Designing an antibody against a pentapeptide repeat protein

How does an antibody grip a surface that is crowded with charge and offers little that is greasy? On this pentapeptide repeat-containing protein from cyanobacteria, the site is a stretch of loops where arginines and a lysine mix with acids, asparagines, glycines and a few isoleucines. A binder has to compete with water for all those polar groups. The structures and outcomes here are all computed, and none comes from an experiment.

The target: MKIDVQELLRQYAAGTRNFHRANLIGVDLRGVDLRAADLSGANLIGANLSTANLTDANLSRADLSRADLKRAHLNQTNLREANLNGADLSRANLARANLSAANLSRANLNEANLTGAQMPDGKFYQIPE

The starting antibody variable fragment: VH: EVQLQQSGAELVKPGASVKISCKASGYTFTDHFMNWVKQSRGKSLEWIGYINPYDGKTNYNQRFKGKATLTVDKSSSTAYIQLNSLTSEDSAVYYCARHAADPPGVMGYWGQGTSVTVSS VL: DIVMTQTTSSLSASLGDRVTISCRASQDVNILLNWYQQKPDGTVKLLLYYAKRLFSGVPSRFSGSGSGTDYSLTISNLEPEDIATYYCQQDYDESTTFGGGTKLEIK

Modelled complex:
Amino acid sequence: MKIDVQELLRQYAAGTRNFHRANLIGVDLRGVDLRAADLSGANLIGANLSTANLTDANLSRADLSRADLKRAHLNQTNLREANLNGADLSRANLARANLSAANLSRANLNEANLTGAQMPDGKFYQIPE
Amino acid sequence: EVQLQQSGAELVKPGASVKISCKASGYTFTDHFMNWVKQSRGKSLEWIGYINPYDGKTNYNQRFKGKATLTVDKSSSTAYIQLNSLTSEDSAVYYCARHAADPPGVMGYWGQGTSVTVSS
Amino acid sequence: DIVMTQTTSSLSASLGDRVTISCRASQDVNILLNWYQQKPDGTVKLLLYYAKRLFSGVPSRFSGSGSGTDYSLTISNLEPEDIATYYCQQDYDESTTFGGGTKLEIK
């Protein structure tokens, strides 16, 4: 069941944080503030989340295949077991994000900040020397 | 304007290798993945693989592992495919195709194609 | 690999007609389905992405529909420049695959 983006944003502004398993396929959420939102298990296939603020959000087990996350704020975001296949995370801030067991096949991580992130294999990101 | 200019047609003998170039212009070369696609005469398109020009990392269709090698030259904004141990089954048109920025990850910009003919 | 099937390999239509080209995936591809046009000279262009979204510069007479395993491309008000072969592509799996193509000829 697809959710109306305008309604989701009105609910968020009113204090709602629980959007567990929301159907957000292909939606335009550029630049939106969704800090601390519970989007666990959401379907975000092909969604545009570029520059969105998802700091402290729960995106565990979300399907973010082919999502546009360019320059998104994903600080301390829970992405455990998320599907990020083909997602564009270039220049995203993933500092201290949890990516354990996430699928990063075909993902673009060019210039992303991965400081302190837990990577899909469960190990913490090592800054290249 | 995004442009992908491929090198010219190749006529080669079986067992040889060939290297096809794809020179990019009109954008920052390292920002976008470059794909390669094969089309044999009268047949559909087959995805070969992509390369991330930022770090040179590749991902290949399993059917082309060992046949194709993808590389880039950042200084000339050029992507390459090398095809080894050529047989008549490698006769095809080869395209480079860049991912679009919006939407990300979709092959939005295509080169003109390079015909390779393996004669024997 | 996910197998993409376009059962119609060619079709003929008249100028001004509406045509529909079908594409079936061997498993659910979750709308990650693109359509390409290949002109007779070999030029390839992206038409639609995510089943129904128009790529930049594509005329609105092109439209897409479908979900799951069944997708279609519709061309309304056929024009002479629409002579081409049309390919669907699933972009869900790591190893992206194309349908066999549907060649469109205008009577």
């Amino acid at each position: 069941m697809k959710i109306d983006v305008q309604e989701l944003l009105r609910q968020y502004a009113a204090g709602t944080r629980n959007f567990h398993r929301a159907n957000l396929i292909g939606v335009d959420l550029r630049g939106v503030d969704l800090r601390a939102a519970d989007l666990s298990g959401a379907n975000l296939i092909g969604a545009n989340l570029s520059t969105a603020n998802l700091t402290d959000a729960n995106l565990s087990r979300a399907d973010l295949s082919r999502a546009d996350l360019k320059r998104a704020h994903l600080n301390q975001t829970n992405l455990r077991e998320a599907n990020l296949n083909g997602a564009d995370l270039s220049r995203a801030n993933l500092a201290r994000a949890n990516l354990s067991a996430a699928n990063l096949s075909r993902a673009n991580l060019n210039e992303a900040n991965l400081t302190g992130a837990q990577m899909p294999d469960g190990k913490f990101y090592q800054i290249p020397e | 304007e995004v442009q992908l200019q491929q090198s010219g047609a190749e006529l080669v003998k079986p067992g040889a290798s060939v290297k096809i170039s794809c020179k990019a212009s009109g954008y920052t070369f390292t920002d976008h993945f470059m794909n390669w696609v094969k089309q044999s005469r009268g047949k559909s398109l087959e995805w070969i693989g992509y390369i991330n020009p930022y770090d040179g990392k590749t991902n290949y269709n399993q059917r082309f592992k060992g046949k194709a090698t993808l590389t880039v030259d950042k200084s000339s904004s050029t992507a390459y495919i090398q095809l080894n141990s050529l047989t008549s089954e490698d006769s095809a048109v080869y395209y480079c195709a860049r991912h679009a920025a919006d939407p990300p990850g979709v092959m939005g910009y295509w080169g003109q194609g390079t015909s390779v003919t393996v004669s024997s | 690999d996910i197998v993409m099937t376009q059962t119609t390999s060619s079709l003929s239509a008249s100028l001004g007609d509406r045509v529909t080209i079908s594409c079936r995936a061997s498993q659910d591809v979750n709308i990650l389905l693109n359509w390409y046009q290949q002109k007779p000279d070999g030029t390839v262009k992206l038409l639609l992405y995510y089943a129904k979204r128009l790529f930049s510069g594509v005329p609105s007479r092109f439209s897409g529909s479908g979900s799951g395993t069944d997708y279609s491309l519709t061309i309304s008000n056929l024009e002479p420049e629409d002579i081409a072969t049309y390919y669907c592509q699933q972009d869900y799996d790591e190893s992206t695959t194309f349908g066999g193509g549907t060649k469109l000829e205008i009577k």

Residues are numbered sequentially along each chain, with no antibody numbering scheme. Each variant is built on, and compared with, the best design so far, called the parent.

In heavy-chain p.His32Pro/p.Ala101Ser, His32 has no steady target contact to lose, while Ala101 hydrogen-bonds through its backbone to target Lys70. Which way does predicted binding move?

Result: upward, and this variant becomes the parent. Ser101 keeps the backbone bond and Pro32 stays out of contact, so the contacts do not explain the gain. Proline may stiffen its loop, but either change could be responsible.

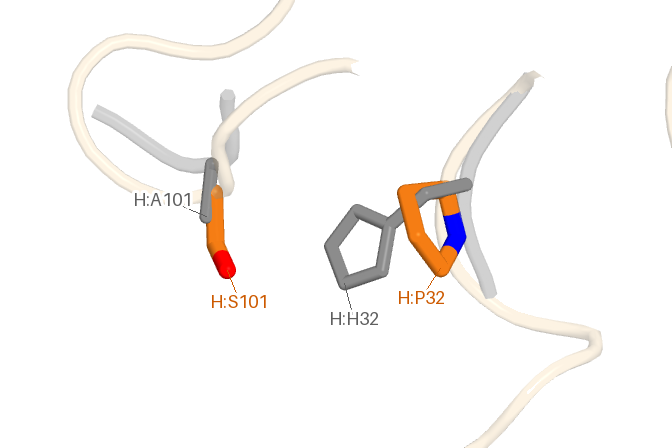
Heavy-chain p.His32Pro/p.Ala101Ser, with old side chains in gray and new ones in orange; target residues, blue in the close-ups, are too distant to appear here. Here and below, any dashes link polar atoms that lie close in one sampled model; the text counts only contacts that most of the models share.

Heavy-chain Pro104 rests against target Asp68 and Asp88. Light-chain Tyr50 lies on target Gly46 and hydrogen-bonds to the backbone of target Arg66. What does heavy-chain p.Pro104Leu/light-chain p.Tyr50Gly do to predicted affinity?

Result: it lowers it sharply. The variant cannot be placed on the target with confidence, so its contacts are unknown. Glycine gives up the whole tyrosine side chain, and leucine may fit poorly where a compact ring meets the acids.

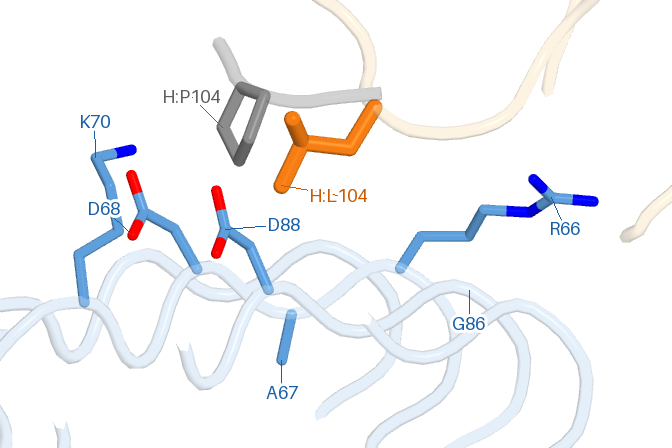
Heavy-chain p.Pro104Leu, with target Arg66, Asp68, Lys70 and Asp88.

Light-chain p.Tyr50Phe/p.Glu94Ile removes the hydroxyl from that tyrosine and replaces a glutamate that touches and hydrogen-bonds to target Ser105. Does it help or hurt?

Result: it hurts predicted binding. Phe50 sits against target Gly46 and Arg66, and Ile94 against target Ser105 and Arg106, but neither side chain can hydrogen-bond. Contact alone seems a poor substitute for those polar interactions.

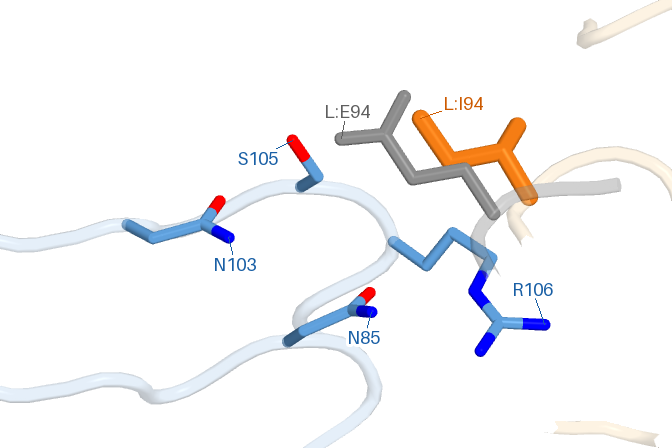
Light-chain p.Glu94Ile, with target Asn85, Asn103, Ser105 and Arg106.

Heavy-chain Gly105 only grazes target Arg66, while light-chain Leu32 nestles against target Ile45 and Arg66. Does heavy-chain p.Gly105Ala/light-chain p.Leu32Lys improve or worsen binding?

Result: it worsens predicted binding greatly, despite new contacts. Ala105 touches target Arg66 and Gly86 and bonds to the arginine through its backbone. Lys32 keeps target Ile45, forms a salt bridge with Asp63 and hydrogen-bonds to Ser65, but leaves Arg66. The cost may lie in stripping water from the lysine, or in straining a loop that needs glycine's flexibility.

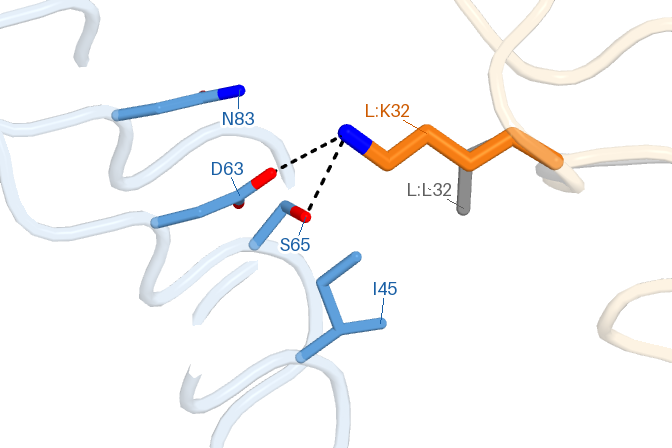
Light-chain p.Leu32Lys near target Ile45, Asp63 and Ser65, with the parent laid onto the new pose.

Light-chain p.Leu32Gly/p.Asp91Tyr replaces the same leucine, along with an aspartate that forms salt bridges with target Arg66 and Arg106. In which direction does predicted binding go?

Result: steeply downward. The antibody adopts a different pose, with Tyr91 against target Arg17 and Gly32 making no lasting contact. Losing a hydrophobic contact and a complementary charge together probably leaves too little to hold the original position.

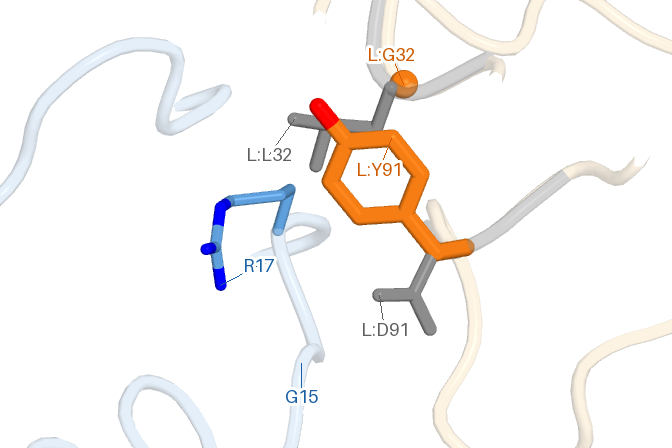
Light-chain p.Leu32Gly/p.Asp91Tyr with target Gly15 and Arg17, the parent laid onto the new pose.

Heavy-chain Asn52 hydrogen-bonds to target Asn110, and heavy-chain Ser101 bonds through its backbone to target Lys70. What does p.Asn52Leu/p.Ser101Phe on that chain do to affinity?

Result: predicted affinity falls a long way, and no reliable pose emerges. Leucine cannot reproduce the amide's hydrogen bond, and phenylalanine may be too bulky for its loop, though neither explanation can be checked.

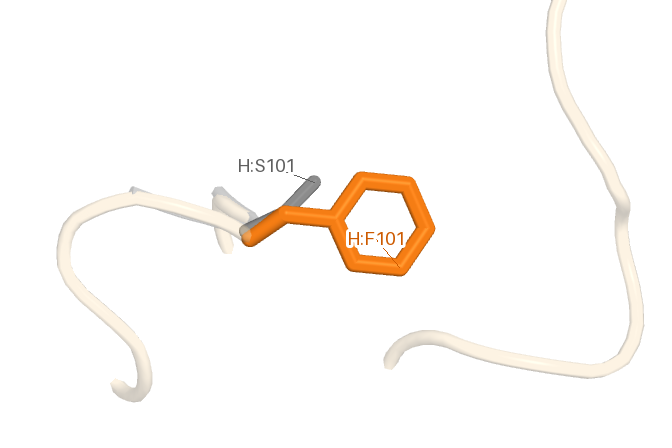
Heavy-chain p.Ser101Phe, with the variant laid onto the parent's pose and no target residue near enough to draw.

Heavy-chain p.Tyr54His/light-chain p.Tyr50Ile swaps two tyrosines, the first lying against target Asn110 and Glu111, the second on target Gly46 and bonded to the Arg66 backbone. Help or hurt?

Result: it is predicted to hurt. His54 keeps its neighbors, whereas Ile50 shifts to target Ile45 and makes no hydrogen bond. Light-chain Asn30 also loses touch with Ile45. The light-chain change looks the likelier cause, although it is not tested alone.

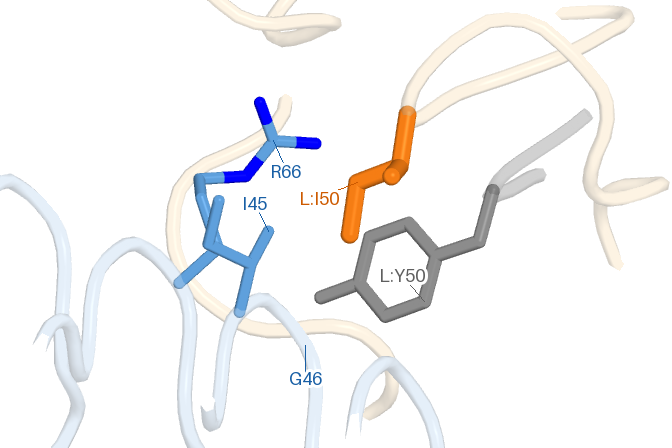
Light-chain p.Tyr50Ile, with target Ile45, Gly46 and Arg66.

Light-chain Tyr92 hydrogen-bonds through its backbone to target Asn85 and Arg106, and light-chain Ser95 makes no steady contact. Is binding better or worse with p.Tyr92Arg/p.Ser95Pro?

Result: it is predicted to be better, and this variant is the new parent. Arg92 retains only the bond to target Arg106, neighboring light-chain Asp93 loses its own bond to that arginine, and Pro95 stays off the target. The contacts cannot account for the gain, which might instead come from the loop's shape or charge.

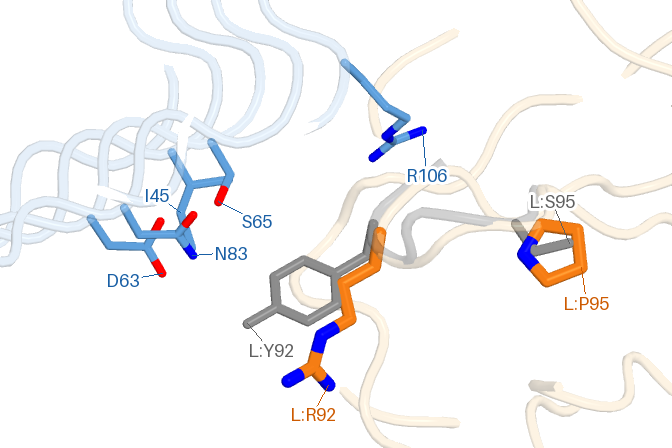
Light-chain p.Tyr92Arg/p.Ser95Pro, with target Ile45, Asp63, Ser65, Asn83 and Arg106.

Heavy-chain p.Tyr50Asn/light-chain p.Asp91Ser replaces a ring that leans on target Arg106 and the acid that bridges target Arg66 and Arg106. Where does predicted binding head?

Result: far downward. Asn50 makes no steady contact, and Ser91 has only a backbone bond to target Arg66. Light-chain Glu94 picks up a salt bridge to target Arg106, but that apparently cannot replace the lost ring and acid.

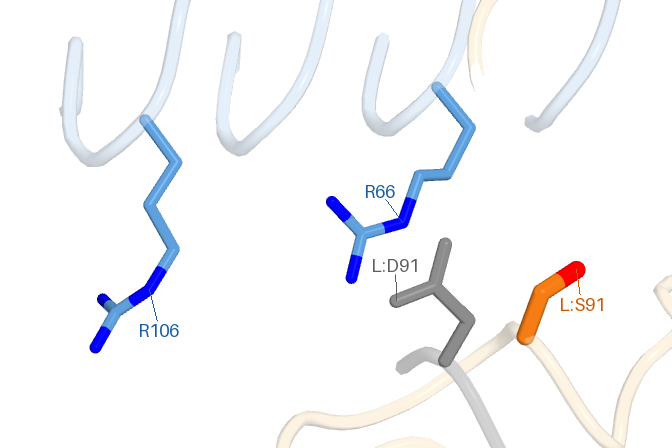
Light-chain p.Asp91Ser, with target Arg66 and Arg106.

In the current parent, light-chain Glu94 rests on target Arg106, and light-chain Tyr50 still covers target Gly46 and bonds to the Arg66 backbone. What does light-chain p.Tyr50Arg/p.Glu94Ser do to affinity?

Result: nothing meaningful in the prediction, so the parent stays. Ser94 merely brushes target Arg106. Arg50 lies on target Gly46 and hydrogen-bonds to its backbone, suggesting that a long hydrogen-bond donor can stand in for tyrosine.

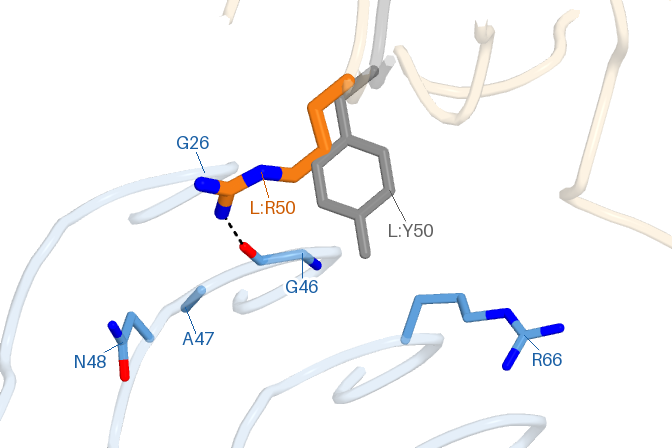
Light-chain p.Tyr50Arg, with target Gly26, Gly46, Asn48 and Arg66.

Light-chain p.Asn30Lys/p.Asp91Tyr alters an asparagine touching target Ile45 and the aspartate paired with target Arg66 and Arg106. Does this help or hurt?

Result: it hurts predicted binding badly. Lys30 keeps the Ile45 contact. Tyr91 rests on target Arg66 and bonds to it through its backbone, but has no charge to offer, and light-chain Glu94 again pairs with target Arg106. Every variant lacking Asp91 has fallen steeply, whatever the accompanying change, which points to the importance of that charge.

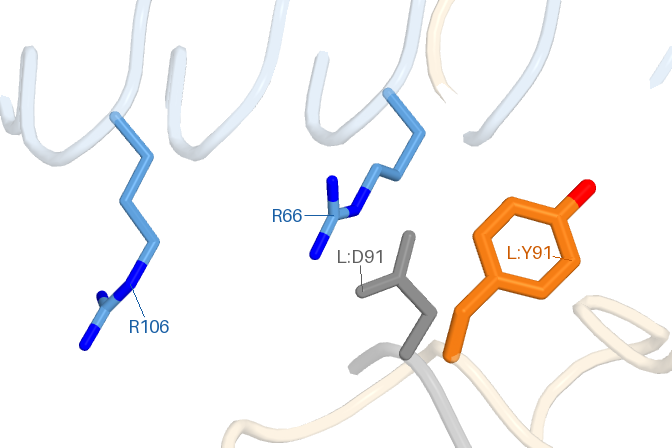
Light-chain p.Asp91Tyr, with target Arg66 and Arg106.

Light-chain Arg53 hydrogen-bonds to the backbone of target Gly26, while light-chain Pro95 has no steady contact. Does p.Arg53Lys/p.Pro95Val improve or worsen binding?

Result: neither; the prediction is about level, and the parent is kept. Lys53, also a long, positively charged donor, preserves the bond. Val95 stays off the target, and its tolerance hints that proline is not essential there.

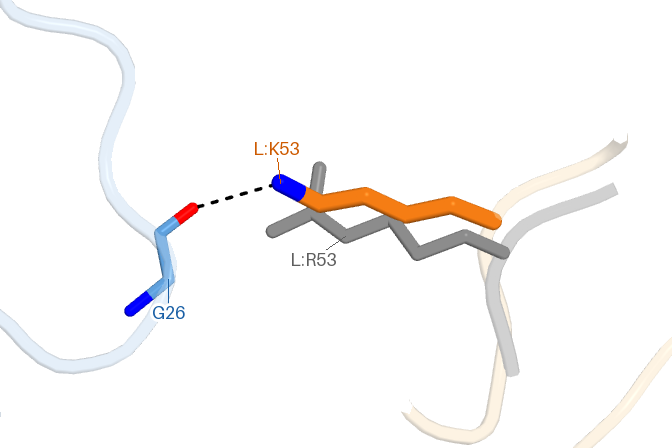
Light-chain p.Arg53Lys, with target Gly26.

Light-chain p.Tyr50Glu/p.Arg53Gln replaces the side chains that bond to the target backbone at Arg66 and Gly26. Which way does predicted binding shift?

Result: downward. Glu50 touches target Ile45 and Arg66 without forming a salt bridge, and Gln53 has no lasting contact. Light-chain Asn30 and Leu32 also slip off Ile45. Glutamate normally cannot donate a hydrogen bond, and glutamine may be too short to reach.

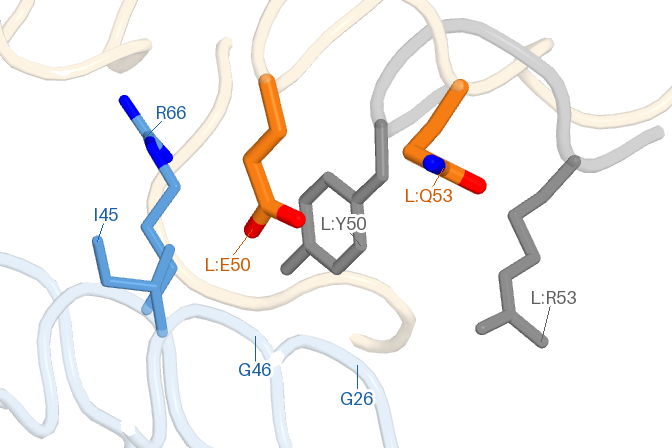
Light-chain p.Tyr50Glu/p.Arg53Gln, with target Gly26, Ile45, Gly46 and Arg66.

Heavy-chain Pro104 sits against target Asp68 and Asp88, and light-chain Ile31 against target Ile25. What does heavy-chain p.Pro104Trp/light-chain p.Ile31Phe do to affinity?

Result: it lowers predicted affinity severely, leaving no trustworthy pose. The large rings may overcrowd the interface. Both variants that replace Pro104 lose a dependable pose, though each carries another change.

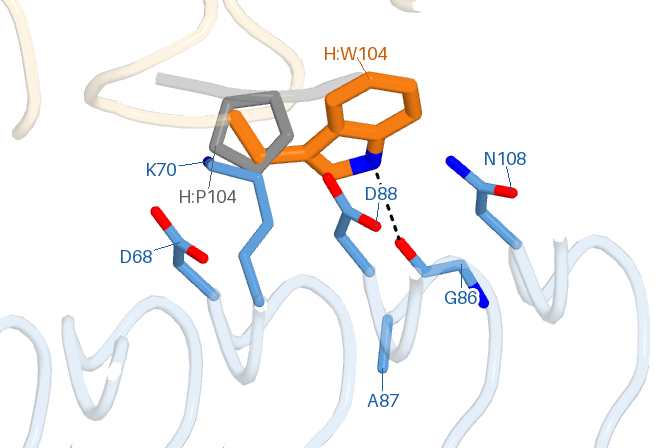
Heavy-chain p.Pro104Trp, with target Asp68, Lys70, Asp88 and Asn108.

The best design carries heavy-chain p.His32Pro/p.Ala101Ser and light-chain p.Tyr92Arg/p.Ser95Pro. It has a confidently modelled interface and is predicted to bind far better than the start.

Its sequence: VH: EVQLQQSGAELVKPGASVKISCKASGYTFTDPFMNWVKQSRGKSLEWIGYINPYDGKTNYNQRFKGKATLTVDKSSSTAYIQLNSLTSEDSAVYYCARHASDPPGVMGYWGQGTSVTVSS VL: DIVMTQTTSSLSASLGDRVTISCRASQDVNILLNWYQQKPDGTVKLLLYYAKRLFSGVPSRFSGSGSGTDYSLTISNLEPEDIATYYCQQDRDEPTTFGGGTKLEIK

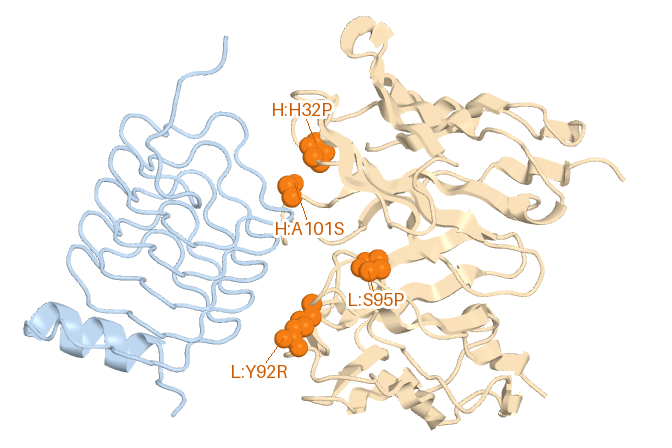
The final complex, with the target in pale blue, the binder in pale orange and the side chains that differ from the start as orange spheres.

So what does this target want? Because changes come in pairs, each preference is an inference. The predictions most clearly favor an acid at light-chain 91, facing target Arg66 and Arg106, with light-chain Leu32 against target Ile45 and heavy-chain Tyr50 against Arg106. They favor long donors that reach the target backbone: tyrosine or arginine at light-chain 50, and arginine or lysine at light-chain 53. On the heavy chain, they favor keeping compact Pro104 against the target's acids, Gly105 beside it, and Asn52 paired with target Asn110.

The predictions discourage removing that acid, trading hydrogen-bonding side chains for greasy ones, and adding bulk at close contacts. The modelled gains come from loop positions that touch the target only through their backbone, or not at all, while the side chains carrying the interface stay in place.